The target was a zinc finger DksA/TraR C4-type domain-containing protein from Cystobacterineae.

Target sequence: MNMELLAREAQEALRQRSHRLRARASSGVEGLSFTQAEEQELRDIEDALARIAHGEFGRCARCGGAMGRHRLRAVPEARHCLTCAALAR

Starting nanobody, numbered sequentially like the target: QLQLVESGGGLVQAGGSMRLSCAASGFISDLGIGWHRQAPGKQRELVAKIRGDITNYDDSVKGRFTISRDNTKNTVYLQMNSLKVEDTAVYYCAALKTVRGELRLYWGQGTQVTVSS

Predicted starting complex, target first:
């Protein structure tokens, strides 16, 4: 699978997740605002969409190496490959 | 820490023109920089980007918007002509910069653009 197709799939998934979060928040009477966790997820999604738009999808922000296809499908908002993510902990 | 400050937004009539500025706190010559916009209730989306002399535009703004930069002022501009009501949004400047070996994405605070009919 080429990176362009994977990026398009990620973009669509991230946009759908963002839409669902915003729709849930707007429908709640007491929850007209996002929780801390929802705000963080929206920020992560927005950053990931921006990385896709700037041609940085699939590259680890730390080492510059390609991130695995399975990781990108499971966590399209990920910034680091598994190795760099483990080292940062 | 790179800081980005947008300015130049405001109210404008449809068909009008406006120029946004994004002032950076450091050198921008090698950075990928873009303008994004977010209309109420919608997802933030890229409008235009620049890296070096290479530019790209969203189809909805091609021929109407021009991104440019002045490296001596560490500033990126978005010239918006033939404005439409659907261009109404908060416009954000974003930059990609490597800091201590890590590529980081930086956002400004946004500037409101309102296009009235």
């Amino acid at each position: 699978m080429n990176m362009e197709l994977l990026a398009r799939e990620a973009q669509e998934a991230l946009r759908q997740r963002s839409h669902r979060l915003r729709a849930r928040a707007s429908s709640g009477v007491e929850g007209l605002s996002f929780t801390q966790a929802e705000e963080q997820e929206l920020r992560d999604i927005e950053d990931a969409l921006a990385r896709i738009a700037h041609g940085e999808f699939g590259r680890c922000a730390r080492c510059g190496g390609a991130m695995g296809r399975h990781r990108l499908r499971a966590v399209p908002e990920a910034r680091h490959c598994l190795t760099c993510a483990a080292l940062a902990r | 820490q790179l800081q980005l400050v947008e300015s130049g937004g405001g109210l404008v009539q449809a068909g009008g023109s406006m120029r946004l500025s994004c002032a950076a706190s450091g050198f921008i010559s090698d950075l990928g920089i873009g303008w994004h916009r977010q209309a109420p209730g919608k997802q933030r989306e890229l409008v235009a980007k620049i890296r070096g002399d290479i530019t790209n535009y969203d189809d909805s703004v091609k021929g109407r918007f021009t991104i440019s930069r002045d490296n001596t002022k560490n500033t990126v501009y978005l010239q918006m002509n033939s404005l439409k009501v659907e261009d109404t949004a908060v416009y954000y400047c974003a930059a990609l910069k490597t800091v201590r070996g890590e590529l980081r994405l930086y956002w400004g605070q946004g500037t409101q653009v309102t296009v009235s009919s």

Every structure and binding outcome here was predicted by computer rather than measured.

The first mutation, I33L, changed a CDR1 isoleucine that only grazed the target's His54. The predicted verdict was a gain, and this variant became the current lead. Leu33 made the same faint contact, so the contacts did not explain the improvement.

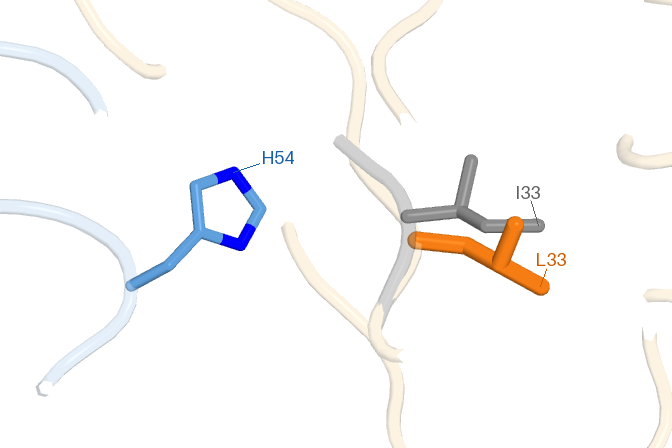
I33L beside target His54, with the old side chain in gray, the new one in orange and target residues in blue. Throughout, dashed lines are the polar contacts of just the one model drawn; the text counts only contacts that most of the models share.

L105N replaced a CDR3 leucine that rested against Asp47 and Ala50 on a target helix. Compared with the current lead, its predicted binding was judged far worse. No reliable bound structure emerged. A small polar amide was probably a poor substitute for leucine's hydrophobic surface.

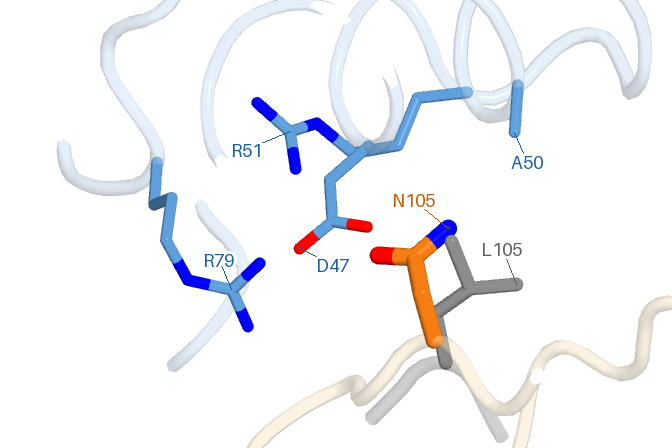
L105N with target Asp47, Ala50, Arg51 and Arg79.

Nearby, the binder's Leu103 lay against target Glu56 and Ala61, while its backbone hydrogen-bonded to Arg79 and to the backbone of Ala61. Predicted binding after L103F was far worse than that of the current lead. The nanobody could not be placed with confidence, perhaps because a rigid ring fitted this spot badly.

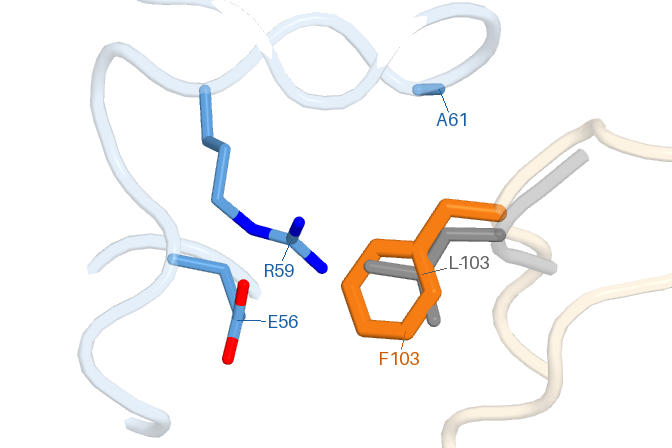
L103F with target Glu56, Arg59 and Ala61.

K49Q altered a CDR2 lysine that hydrogen-bonded to the backbone of target Ala53 and leaned on His54. The computed verdict was a large loss, with no dependable pose. Glutamine is shorter and uncharged, and may have been unable to hold that backbone carbonyl.

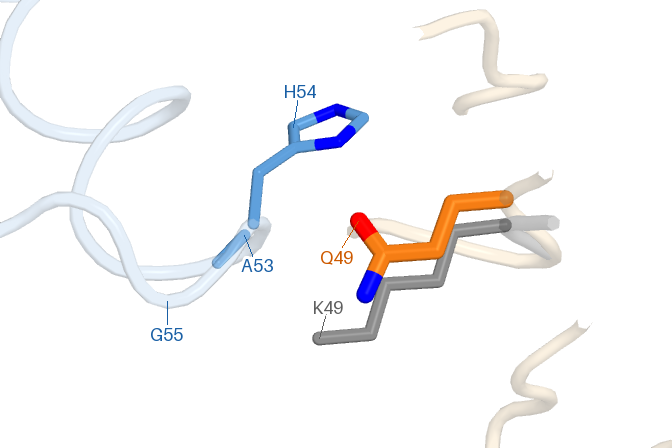
K49Q with target Ala53, His54 and Gly55.

G101M added a side chain to a CDR3 glycine that skimmed the target's Ala61 and Arg62. Against the current lead, its modelled binding was judged worse. Methionine gained no real contact, and the backbone of binder Leu103 lost its hydrogen bond to target Arg79. The loop may have relied on glycine's flexibility.

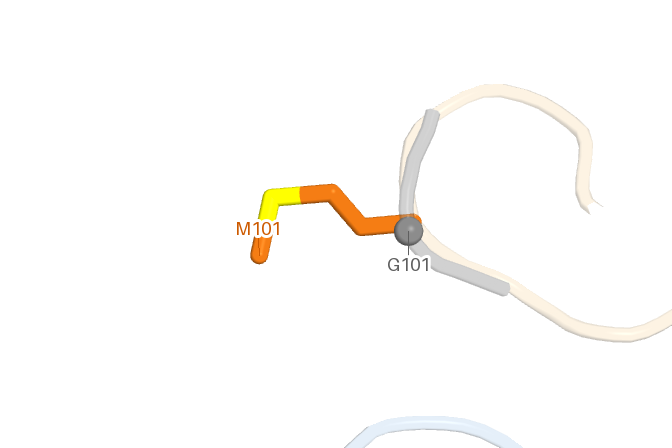
G101M, with no target residue near enough to be drawn.

In CDR1, Gly34 made only glancing contact with target His54. Expected binding after G34L fell far below that of the current lead. No convincing complex was found, possibly because leucine crowded the space around that histidine.

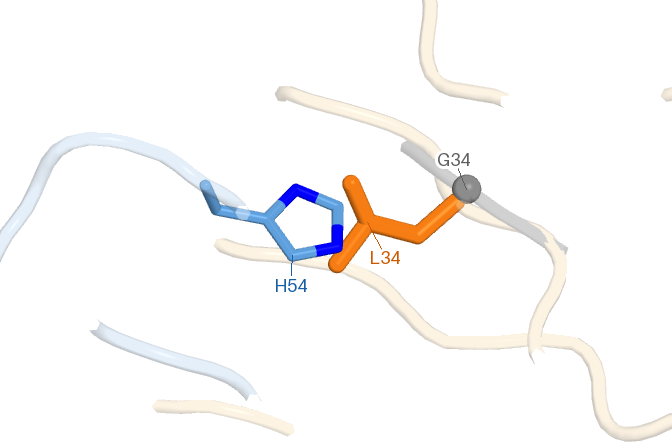
G34L laid onto the earlier design's pose, beside target His54.

E102P removed a CDR3 glutamate that formed a salt bridge with target Arg79, hydrogen-bonded to His80 and sat against Ala61 and His80. The predicted verdict was a heavy loss, and the pose was uncertain. Proline can make neither polar interaction, and its ring may also have distorted the loop.

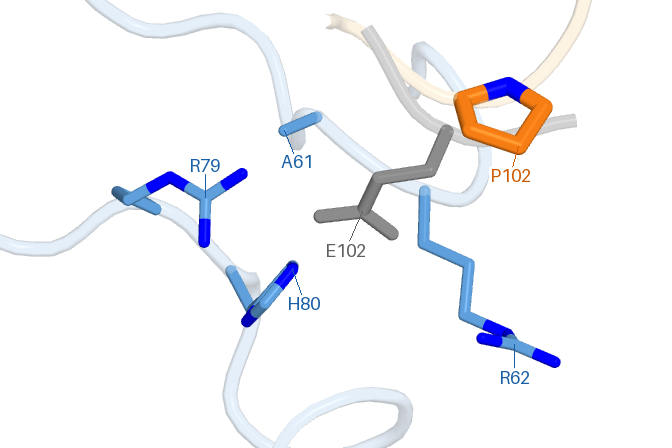
E102P laid onto the earlier design's pose, with target Ala61, Arg62, Arg79 and His80.

G101F returned to the binder glycine at the fringe of target Ala61 and Arg62. Set against the current lead, the variant was predicted to bind less well. Phenylalanine hardly engaged either residue, so it probably cost backbone freedom and offered little in return.

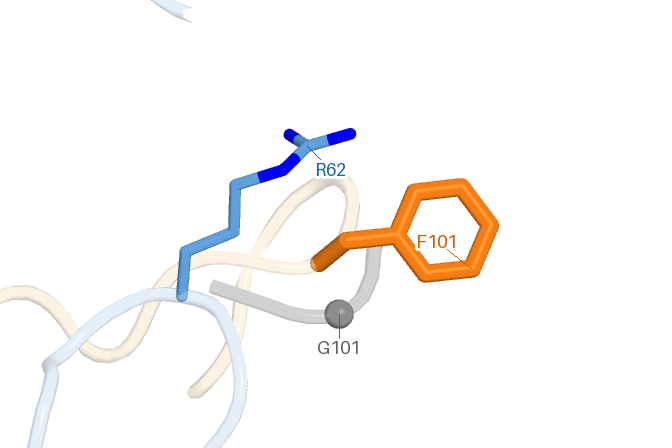
G101F beside target Arg62.

Gly32, in CDR1, had no consistent contact with the target. Predicted binding after G32N was far better, and the variant became the current lead, carrying I33L with it. Asn32 settled against target His54 and hydrogen-bonded to both its backbone and its side chain, which likely drove the gain. Elsewhere, binder Leu96 picked up contact with target Glu56, while binder Arg44 lost a salt bridge to target Glu46.

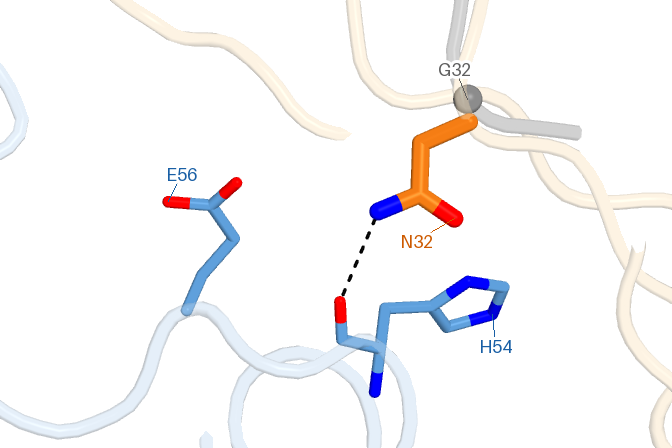
G32N with target His54 and Glu56.

K49W put tryptophan in place of the binder lysine that touched target His54 and bonded to the Ala53 backbone. The modelled verdict was a large loss. Yet Trp49 kept both contacts, and binder Gln43 gained a hydrogen bond to the backbone of target Arg15. The contacts left the drop unexplained, though lysine's positive charge may have suited the carbonyls at the end of the helix.

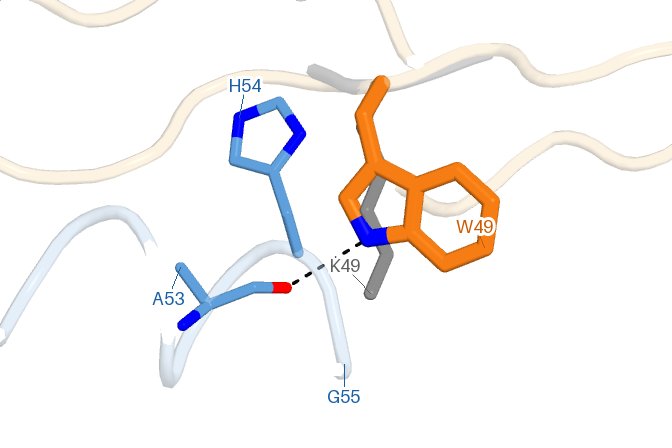
K49W with target Ala53, His54 and Gly55.

L96H changed a CDR3 leucine nestled against target His54 and Glu56. Its predicted binding was judged far worse than the current lead's. There was no trustworthy pose to inspect, but a flat, polar ring plausibly failed to reproduce leucine's nonpolar fit.

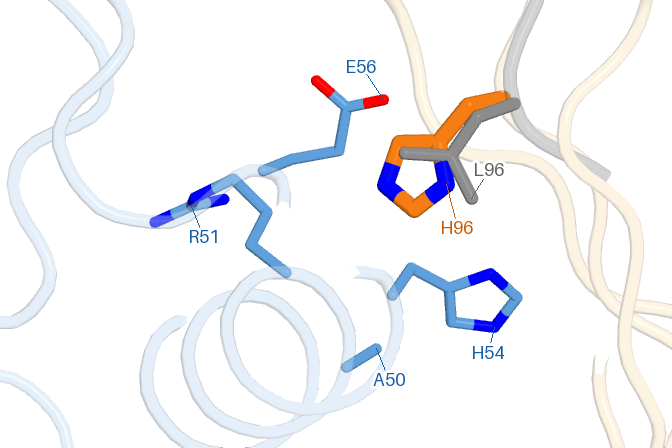
L96H with target Ala50, Arg51, His54 and Glu56.

The binder's Gly101 still only brushed target Ala61 and Arg62. Computed binding after G101D was far worse than that of the current lead, and no clear binding mode emerged. An acid near an arginine might look attractive, but the loop's apparent need for glycine seemed to matter more.

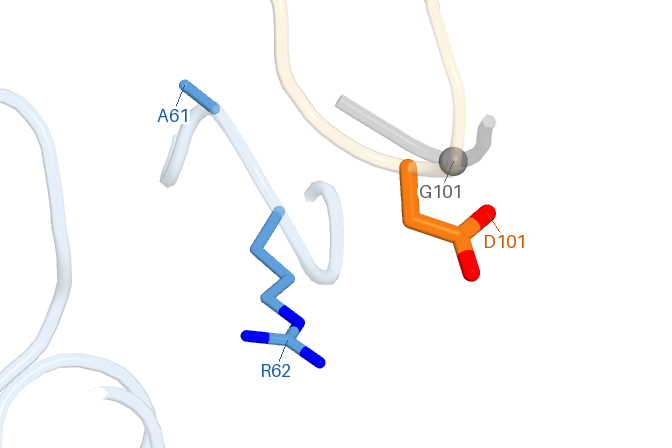
G101D laid onto the earlier design's pose, with target Ala61 and Arg62.

N32D swapped in an acid for the binder asparagine that bonded to the backbone and side chain of target His54. The predicted verdict was a loss. Asp32 kept the packing and the side-chain bond but not the backbone bond, and binder Leu46 lost contact with that histidine. The likely reason was that aspartate lacks the amide NH2 needed to donate to a backbone carbonyl.

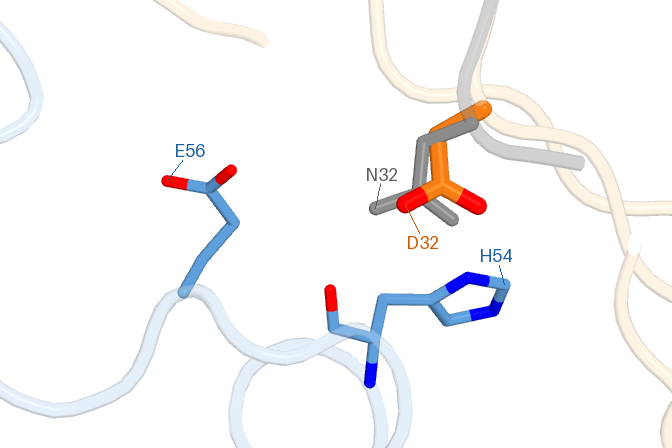
N32D with target His54 and Glu56.

L105R replaced the binder leucine that, in the current lead, lay against target Asp47. The variant's modelled binding was judged far worse, and its placement was unreliable. Although arginine could in principle pair with aspartate, this site seemed to prefer a compact hydrophobic group.

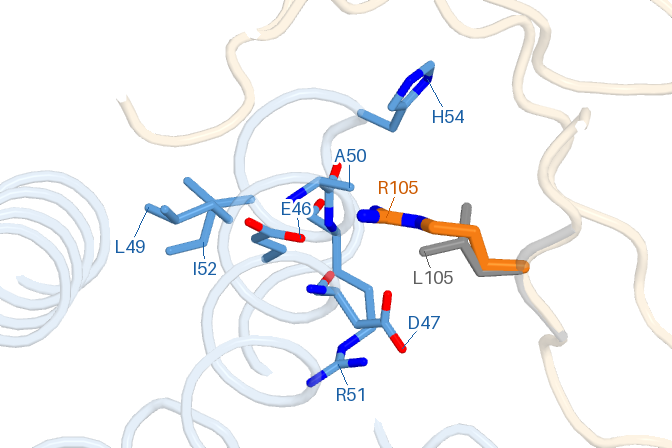
L105R laid onto the earlier design's pose, with target residues including Asp47, Ala50 and Arg51.

L105N was then tried in the lead containing G32N, again removing the leucine beside target Asp47. Predicted binding was far worse than that of the current lead, with no credible pose. The extra hydrogen bonds from CDR1 apparently could not make up for the missing leucine.

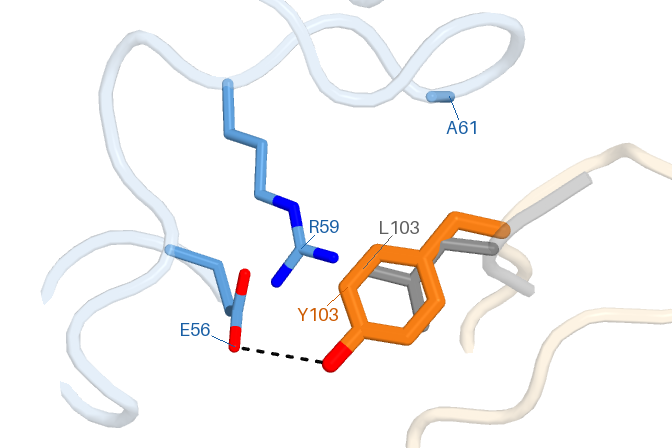
L103Y with target Glu56, Arg59 and Ala61.

The order of two variants needs correcting here: between L105R and that repeat of L105N came L103Y, made from the same lead. It replaced the binder leucine that touched target Glu56 and Ala61 and bonded through its backbone to Ala61 and Arg79. The computed verdict was a large loss. Tyr103 kept the packing and the Ala61 bond and added a hydrogen bond to Glu56, but the Arg79 bond disappeared, suggesting that an aromatic ring shifted the loop. Neither L103Y nor the L105N that followed it was carried forward.

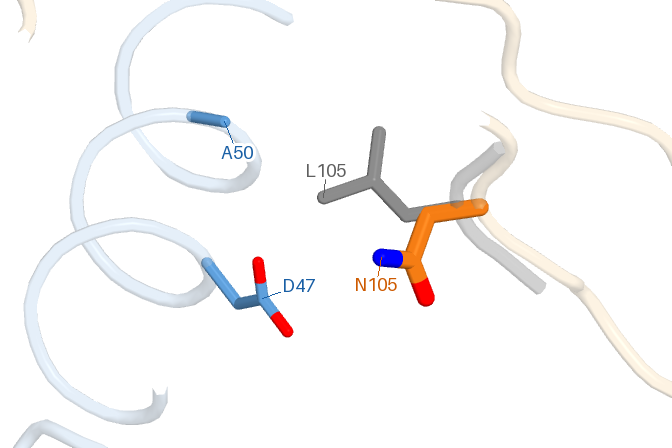
L105N laid onto the earlier design's pose, with target Asp47 and Ala50.

N32P exchanged the binder asparagine that gripped target His54 for proline. Against the current lead, its predicted binding was judged worse. Pro32 scarcely reached the histidine, and binder Leu46 also lost touch with it. Binder Arg44 and Leu105 regained contacts with target Glu46 and Ala50 respectively, but these apparently did not offset the lost hydrogen bonds.

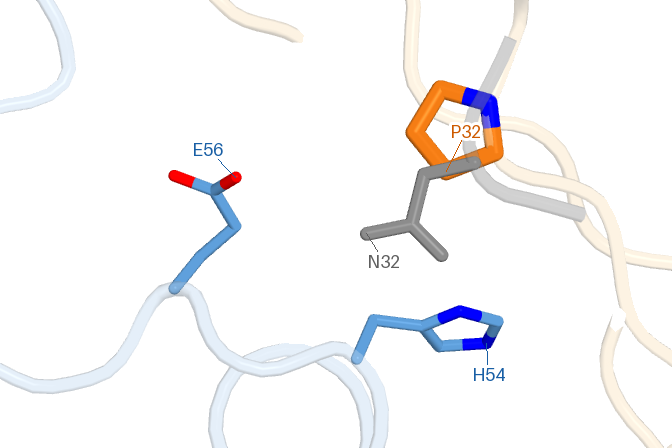
N32P with target His54 and Glu56.

L103R revisited the binder leucine lying across target Glu56 and Ala61. Predicted binding after this mutation was better, and it joined I33L and G32N in the current lead. Arg103 formed a salt bridge with Glu56 while preserving the Ala61 packing and the backbone bonds to Ala61 and Arg79. Binder Asn32 also gained a hydrogen bond to target Glu56, and binder Arg44 recovered its salt bridge with target Glu46. A flexible, positive side chain probably complemented the acid without disturbing the loop.

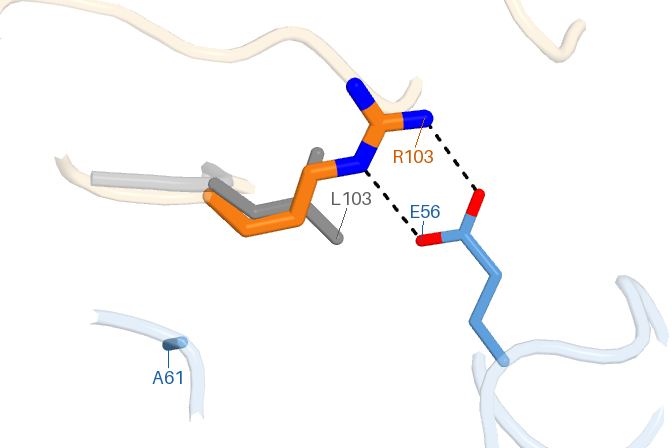
L103R with target Glu56 and Ala61.

G34Y placed tyrosine at the CDR1 glycine that lightly touched target His54. The predicted verdict was a large loss. Tyr34 and binder Leu105 now pressed on His54, and binder Gln43 met target Arg15, but binder Asn32 lost its entire hold on the histidine. The ring seemed to have displaced a more valuable partner.

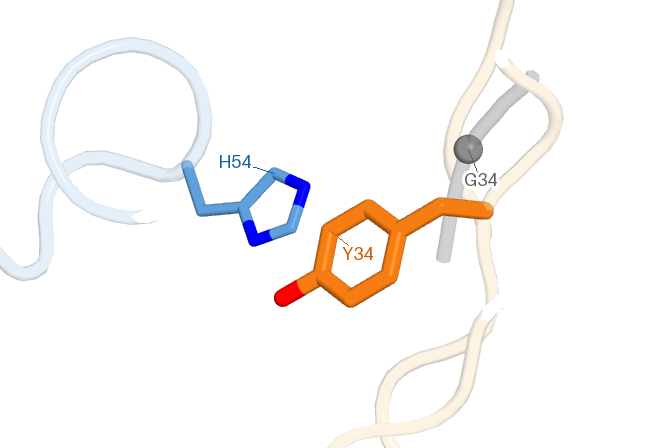
G34Y beside target His54.

The best design overall combined I33L, G32N and L103R. It had a confidently modelled interface and was predicted to bind far better than the starting nanobody.

Final sequence: QLQLVESGGGLVQAGGSMRLSCAASGFISDLNLGWHRQAPGKQRELVAKIRGDITNYDDSVKGRFTISRDNTKNTVYLQMNSLKVEDTAVYYCAALKTVRGERRLYWGQGTQVTVSS

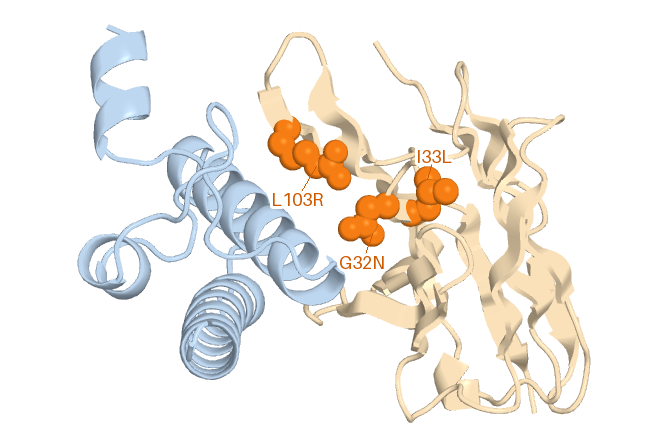
The whole final complex, with the target in pale blue, the binder in pale orange and side chains that differ from the start as orange spheres.

The predictions favored a binder that surrounded the target's His54 and complemented nearby Glu56. On the binder, that meant a hydrogen-bonding amide at 32, lysine at 49, leucine at 96 and a flexible positive side chain at 103, with leucine preferred to isoleucine at 33. Binder Glu102 and the backbone of residue 103 held the target's loops at Ala61, Arg79 and His80. Against the target's helix, the binder used hydrophobic Leu105 along with framework residues such as His36, Arg44, Leu46 and Trp107, though the framework was never varied.

The predictions argued against aromatic rings at binder position 103, polar or charged replacements for the leucines at 96 and 105, and giving up Asn32, Lys49 or Glu102. They also favored keeping glycine at 34 and 101, where every side chain tried lowered expected binding.